# Fitting a nanobody to a tail terminator protein

The site on this bacterial tail terminator poses a problem of mixed chemistry. Its strands present aromatic and aliphatic side chains among polar amides, while its loops carry both positive and negative charges. A binder has to cover the greasy parts without leaving buried polar groups unpaired. All structures and binding effects here are computed, and none is an experimental finding.

Target sequence: MLLNDIAAYLQANGVGTVGTDIFLGQLPATPDNVAALFEYAGEPPDLHSNVEYPGLQVLVRNKNYAAGRQKIEQIRNVLHGLTETIVNGRRYLLIRARQSPEALPRDENGRAIFVCNFRVIKEVD

Starting nanobody: QLQLVESGGGLVQAGGSMRLSCAASRNISYFTTGWHRQAPGKQRELVAKIQDEVTEYADSVKGRFTISRDNTKNTVYLQMNSLKVEDTAVYYCAAGLLALDATYWGQGTQVTVSS

Here is the predicted structure of the unmutated complex.
Amino acid sequence: MLLNDIAAYLQANGVGTVGTDIFLGQLPATPDNVAALFEYAGEPPDLHSNVEYPGLQVLVRNKNYAAGRQKIEQIRNVLHGLTETIVNGRRYLLIRARQSPEALPRDENGRAIFVCNFRVIKEVD
Amino acid sequence: QLQLVESGGGLVQAGGSMRLSCAASRNISYFTTGWHRQAPGKQRELVAKIQDEVTEYADSVKGRFTISRDNTKNTVYLQMNSLKVEDTAVYYCAAGLLALDATYWGQGTQVTVSS
Repeated sequence: MLLNDIAAYLQANGVGTVGTDIFLGQLPATPDNVAALFEYAGEPPDLHSNVEYPGLQVLVRNKNYAAGRQKIEQIRNVLHGLTETIVNGRRYLLIRARQSPEALPRDENGRAIFVCNFRVIKEVD
Repeated sequence: QLQLVESGGGLVQAGGSMRLSCAASRNISYFTTGWHRQAPGKQRELVAKIQDEVTEYADSVKGRFTISRDNTKNTVYLQMNSLKVEDTAVYYCAAGLLALDATYWGQGTQVTVSS
């Protein structure tokens, strides 16, 4: 379960607290300052391996632009470059940012929004 | 602000080919991008979408249409081959972010397939 594994790993690395400012599969209206994790269809799985290729999208929202930028960069640094690592009891072969984190237009309440997508190669659940 | 501008529509005979382009005003590599169409008197339907290297097609166009994206040009393409009269519609470029539940639309371009 990709999002649970990543959320637990981010919490263990001091990024935030799951259920407080790290959310899975949703971007809640509050609190203002959050990270939200989303999964999307990645590459097709190999027919003869116990490996899958999900896509991971991380969004950071923050009232303060600099704090939001720092947070998404922190997340990128924690995740980018993981290889042959056990995350929450599952083997992750690779996690790689697809591009540098990018600022999006502010939301309707003026909060800064940042996004970073990751390629993931992991053992199936 | 993300702006999407379609081009390439027009009149084509059945069995012919046409390529639609959608130019985006900014980096779209983080978006799910694609094409929808709306025929007269019908609801808008998904034609094709692409995220990273993963594509999805409506059953009615599979094998005839090909979606592609050039992230260096911020442009999404729809190659339409073996066109049928039933493909006549306004074709809309769309881009969305899953996290924001937001969809940006182009103005649409008319594709008319004559028999």

Numbering is sequential along each chain, with no antibody scheme, and residues belong to the binder unless labelled as the target's. Initially, the CDR1 loop lies against target Q99 and E102, CDR2 meets target Y40 and R98, and CDR3 covers target F38, L59 and L104.

## Round 1: D52N

Computationally, the binder carrying D52N binds less favorably than the starting design, which is retained. D52 hydrogen-bonds to target Y40 and forms a salt bridge with target R98. Asparagine is similar in shape but neutral, so lost charge is a plausible cause, although the variant cannot be placed reliably.

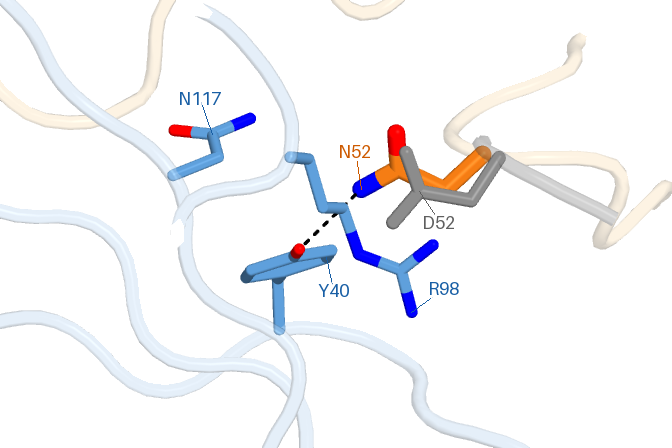
D52N beside target Y40, R98 and N117, with the old side chain gray, the new one orange and target residues blue. The close-ups each come from a single predicted structure, whose polar contacts are dashed; only those that persist from model to model count as bonds in the text.

## Round 2: Y30I

The Y30I substitution greatly boosts predicted affinity and is carried forward. Tyrosine lies across target Q99, E102, V115, C116 and N117 and hydrogen-bonds to the target S100 backbone. Isoleucine nestles against target Q99, L104 and V115, keeping a backbone hydrogen bond to target Q57 and adding another to target N117. A compact hydrophobe may seat the loop better, outweighing N27's lost hydrogen bond to target E102.

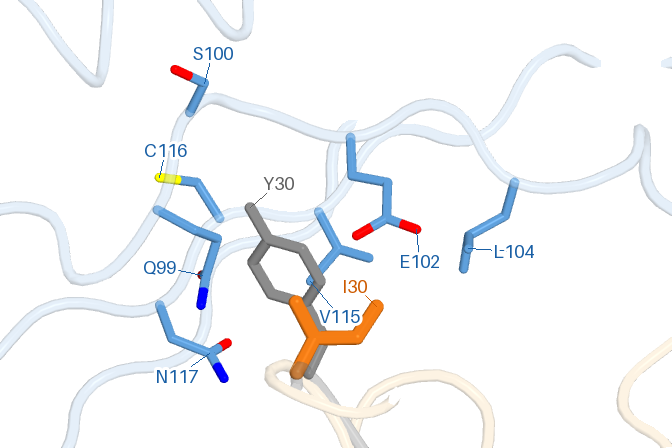
Y30I among target Q99, E102, L104, V115 and N117.

## Round 3: D52H+L100K

For the D52H+L100K variant, the modelled interface binds far worse, and the pair is dropped. The nanobody adopts a different pose, with H52 meeting target F38, Q57 and L59 instead of target Y40 and R98. K100 gives up leucine's packing against target L59 and only grazes target E102. Either loss could be responsible.

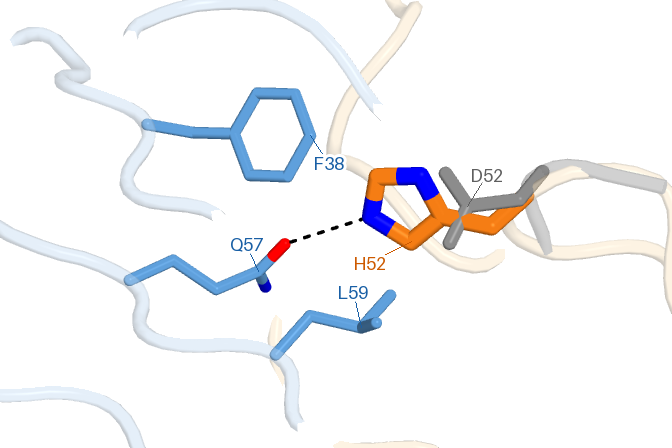
D52H near target F38, Q57 and L59, with the old binder laid onto the new pose.

## Round 4: E53N+L98Q

In the calculations, the binder carrying E53N+L98Q binds comparably to the best design so far, so neither substitution is kept. N53 removes a negative charge near target E43. Q98 still touches target F38, reaches target Y40 and adds a hydrogen bond to target Q57, but I30 loses its own bond there. Gains and losses may cancel.

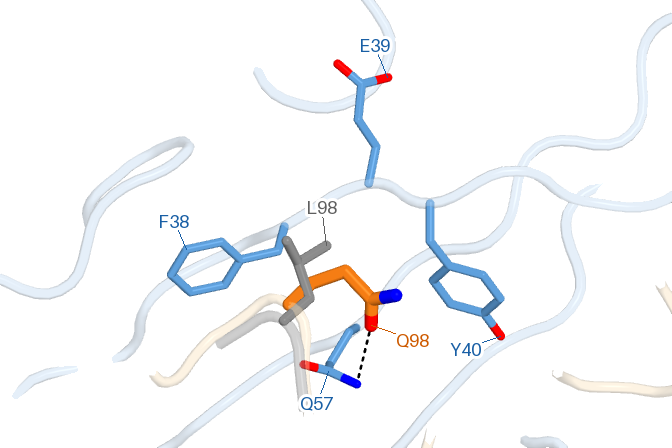
L98Q beside target F38, Y40 and Q57.

## Round 5: Q51R+L100W

The Q51R+L100W substitutions severely compromise predicted affinity and are discarded. Q51 normally rests on target Y40, and L100 on target L59. The larger replacements might crowd these contacts, but without a dependable pose the cause stays uncertain.

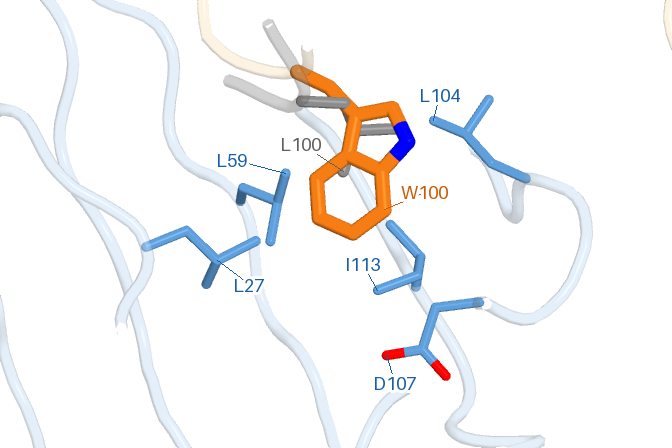
L100W with target L27, L59, L104 and I113.

## Round 6: I30N+E56D

For the I30N+E56D variant, the interface is predicted to bind far worse, and the pair is rejected. No reliable pose emerges. Because E56 has no lasting target contact, suspicion falls on I30N, which puts a polar amide where isoleucine meets target L104 and V115.

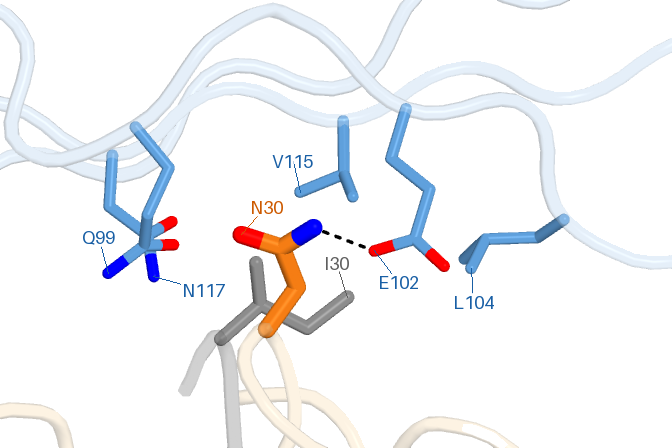
I30N among target Q99, L104, V115 and N117.

## Round 7: E53D+D101N

Computationally, the binder carrying E53D+D101N binds more favorably and becomes the best design so far. The shorter D53 no longer sits close to target E43, which may ease repulsion. Position 101 loses its charge but makes no persistent target contact in either form. The gain cannot be assigned to either substitution alone.

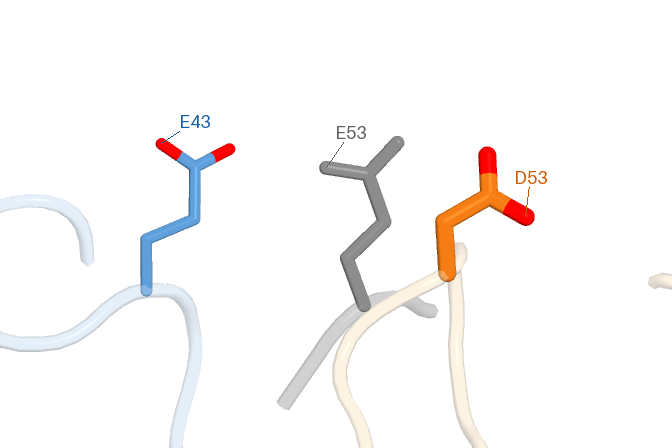
E53D and target E43.

## Round 8: F31Y

The F31Y substitution raises computed affinity and is kept. Tyrosine adds a hydroxyl to the ring, yet both side chains merely brush target L104. The contacts do not explain the gain.

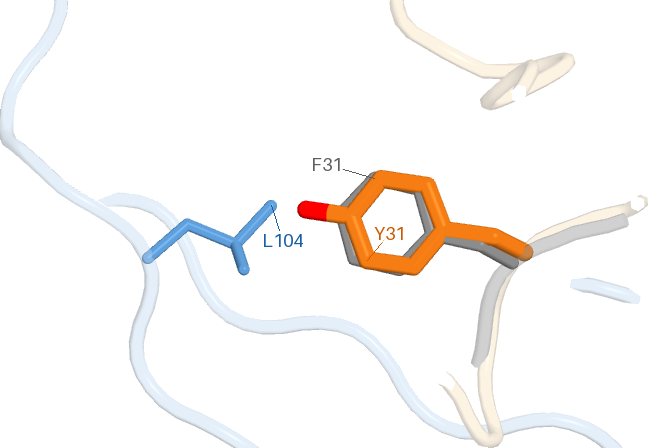
F31Y beside target L104.

## Round 9: T32E+G96Y

For the T32E+G96Y variant, the modelled interface binds better, and both substitutions are carried forward. Neither position engages the target consistently, before or after. Elsewhere, S29 gains a hydrogen bond to target Q99, I30 packs against target N117 and L98 reaches target Y40, while R26 loses its salt bridge to target E102. The pair may act indirectly by adjusting the loops.

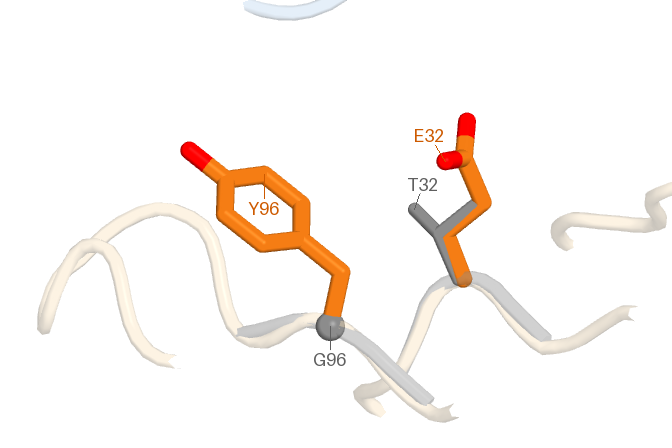
T32E+G96Y, with no target residue close enough to draw.

## Round 10: E56Y

The binder carrying E56Y is computed to bind comparably to the best design so far, so E56 stays. Neither the acid nor the aromatic ring settles against the target, which probably explains why so large a chemical change matters so little.

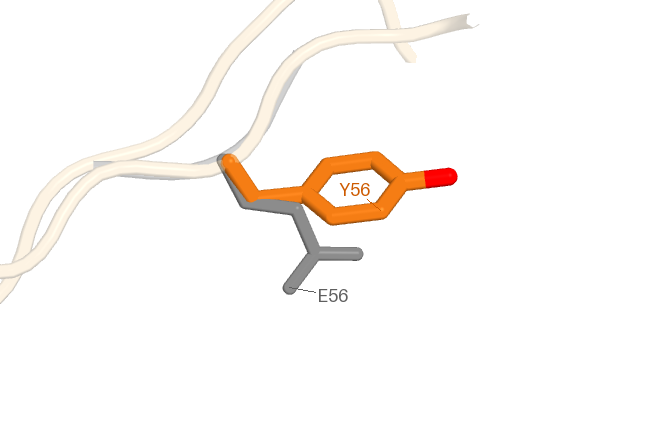
E56Y, with no target residue within drawing range.

## Round 11: V54A

The V54A substitution spares predicted affinity but is not adopted. Valine rests against target E43, whereas alanine only skims target G42, and D53 moves near the like charge of target E43. The valine's packing appears dispensable.

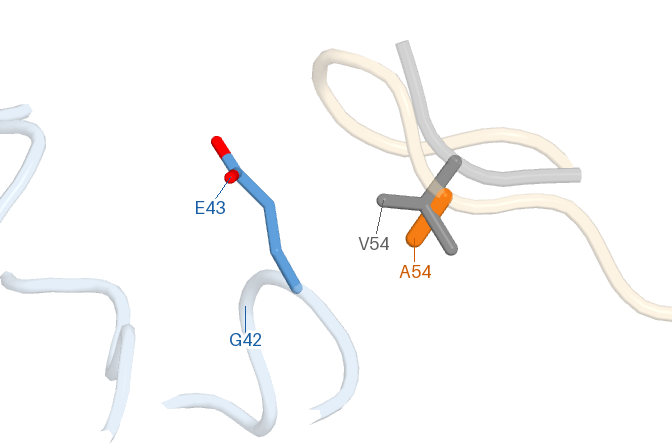
V54A beside target G42 and E43.

## Round 12: N27I

For the N27I variant, the modelled interface binds about as before, and N27 remains. Either side chain leans on target E102, while I30 loses touch with target L104 in the variant. Extra hydrophobicity beside a charged residue seems to offer little.

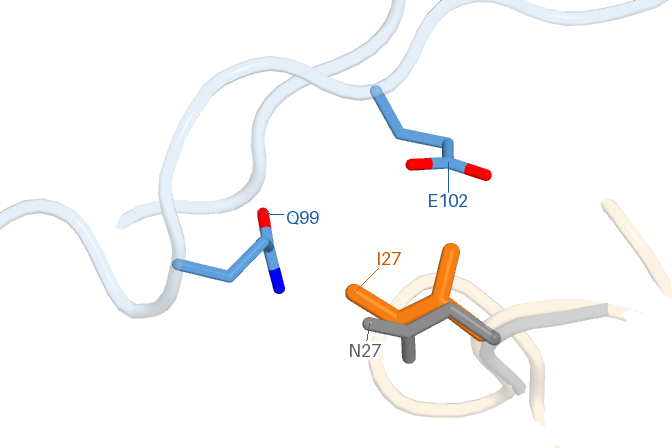
N27I near target Q99 and E102.

## Round 13: Y31K

Computationally, the binder carrying Y31K binds much less favorably than the best design so far and is set aside. Lysine loses the ring's glancing contact with target L104, the pose shifts, and R26 leaves target P105. So faint a contact hardly accounts for the drop, suggesting that the ring supports CDR1's shape or that positive charge disturbs it.

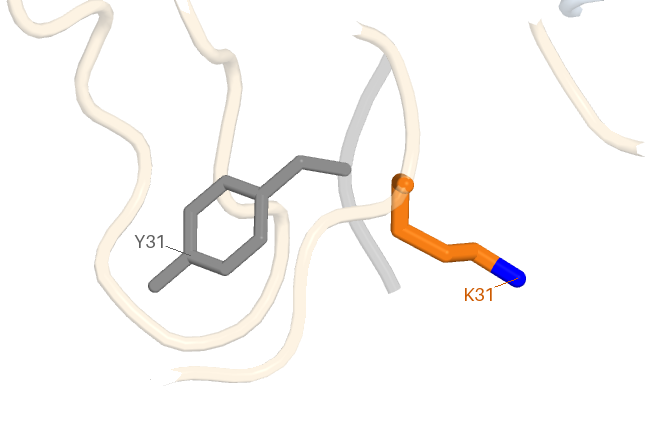
Y31K, with the old binder laid onto the new pose and no target residue near enough to draw.

## Round 14: D52E

The D52E substitution leaves expected affinity about level and is not kept. Glutamate preserves the hydrogen bond to target Y40 and the packing against target Y40 and R98. It loses the salt bridge but gains a hydrogen bond to target N117. Set beside D52N, this suggests that an acid suits the position even without that particular salt bridge.

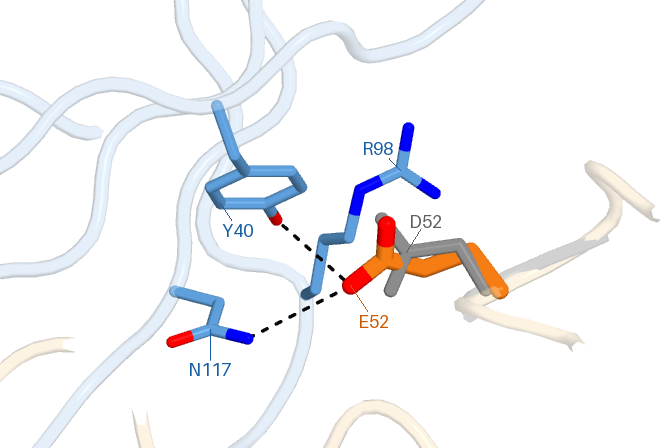
D52E beside target Y40, R98 and N117.

## Round 15: S29G+L100G

For the S29G+L100G variant, the interface is predicted to bind far worse, and the pair is dropped. S29's hydrogen bond to target Q99 disappears, as does packing between L100 and target L59 and between I30 and target Q99. Glycine may also loosen both loops, and the two effects cannot be separated by position here.

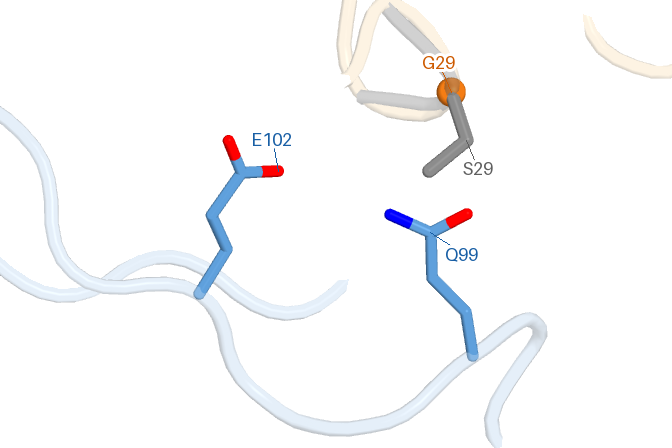
S29G near target Q99 and E102.

## Round 16: E56D+N101D

In the calculations, the binder carrying E56D+N101D binds comparably to the best design so far, which stands. Neither position holds a stable target contact in either form. The tolerated return to D101 hints that E53D mattered more in round 7, and the tolerated D56 strengthens the suspicion of I30N in round 6, though paired substitutions settle neither point.

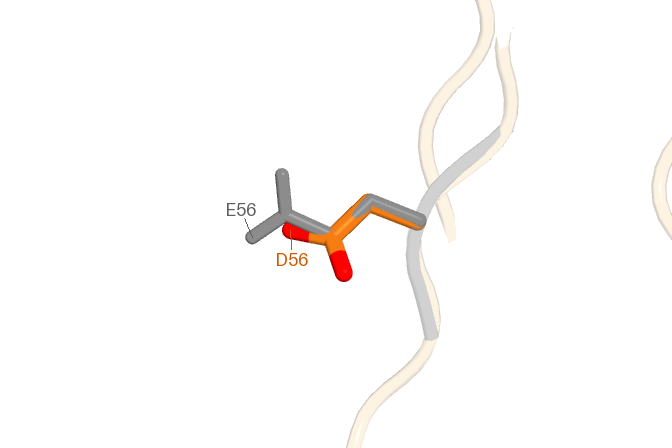
E56D, with no target residue close enough to show.

## Round 17: I30E+L100K

The I30E+L100K substitutions sharply reduce predicted affinity and are discarded. Both put charges where hydrophobic side chains meet the target, I30 at target L104 and V115 and L100 at target L59. Stripping water from those charges would probably be costly, but there is no trustworthy pose to check.

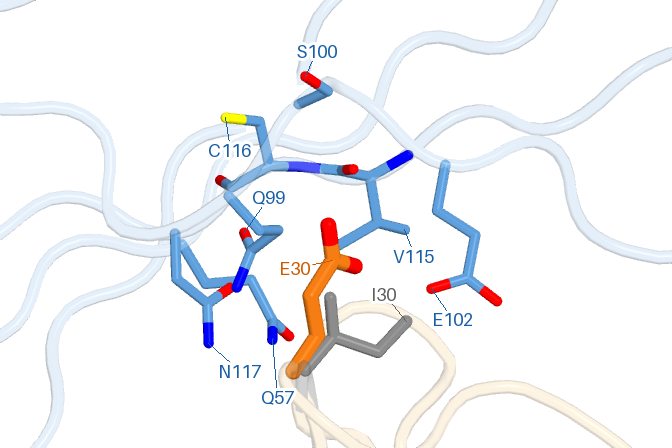
I30E near target Q57, Q99, E102, V115 and N117, with the variant laid onto the earlier design's pose.

## Round 18: Q51V+A99T

For the Q51V+A99T variant, the modelled interface binds worse, and neither substitution is kept. V51 still touches target Y40. T99 retains alanine's contacts with target F38, Q57 and L59 and adds a hydrogen bond to target Q57, which L98 now touches too. These contacts do not explain the decline, a reminder that an added hydrogen bond guarantees nothing.

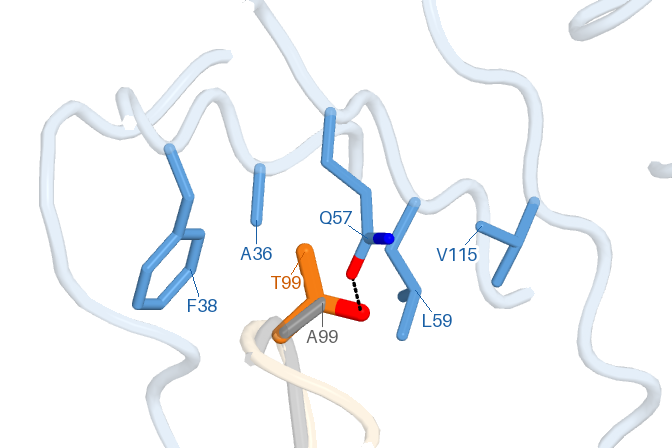
A99T among target F38, Q57, L59 and V115.

## Round 19: V54T

Computationally, the binder carrying V54T binds on a par with the best design so far, so V54 stays. Threonine exchanges packing against target E43 for a hydrogen bond to the target G42 backbone, apparently an even trade.

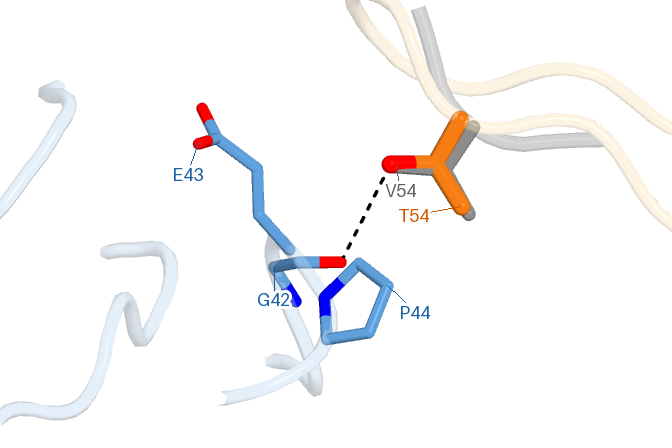
V54T beside target G42, E43 and P44.

## What this target wants from a binder

The best design overall carries Y30I+F31Y+T32E+E53D+G96Y+D101N. It is predicted to bind far better than the start, with a confidently modelled interface.

Final sequence: QLQLVESGGGLVQAGGSMRLSCAASRNISIYETGWHRQAPGKQRELVAKIQDDVTEYADSVKGRFTISRDNTKNTVYLQMNSLKVEDTAVYYCAAYLLALNATYWGQGTQVTVSS

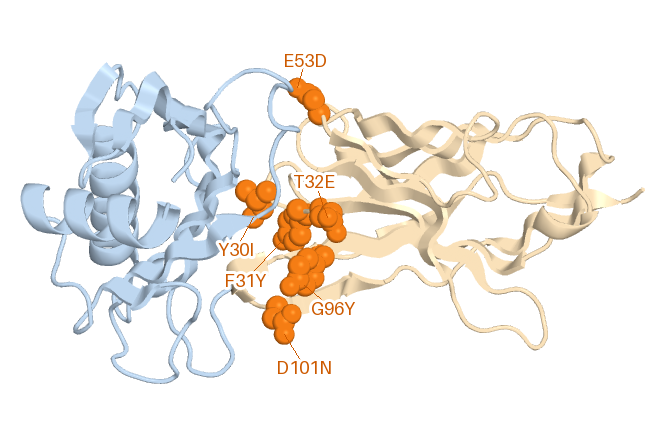
The final complex, with the target pale blue, the binder pale orange and side chains that differ from the start as orange spheres.

The predictions favor a compact hydrophobe at position 30, with its side chain against target L104 and V115 and its backbone bonded to target Q57 and N117. Beside it, they favor an aromatic residue at 31, preferably tyrosine. Position 52 does best with an acid facing target Y40 and R98.

L98, A99 and L100 cover the patch formed by target F38, Y40 and L59, while Q51 also rests on target Y40 and S29 hydrogen-bonds to target Q99. The predictions support keeping these, although the evidence comes from paired substitutions and glutamine appears tolerable at 98. E53D+D101N and T32E+G96Y help as pairs despite lacking direct contacts, whereas positions 27, 54 and 56 accept the alternatives tried without gain.

The computed results argue against asparagine at 52 and lysine at 31. Less directly, they discourage an amide or acid at 30, and lysine, glycine or tryptophan in place of L100.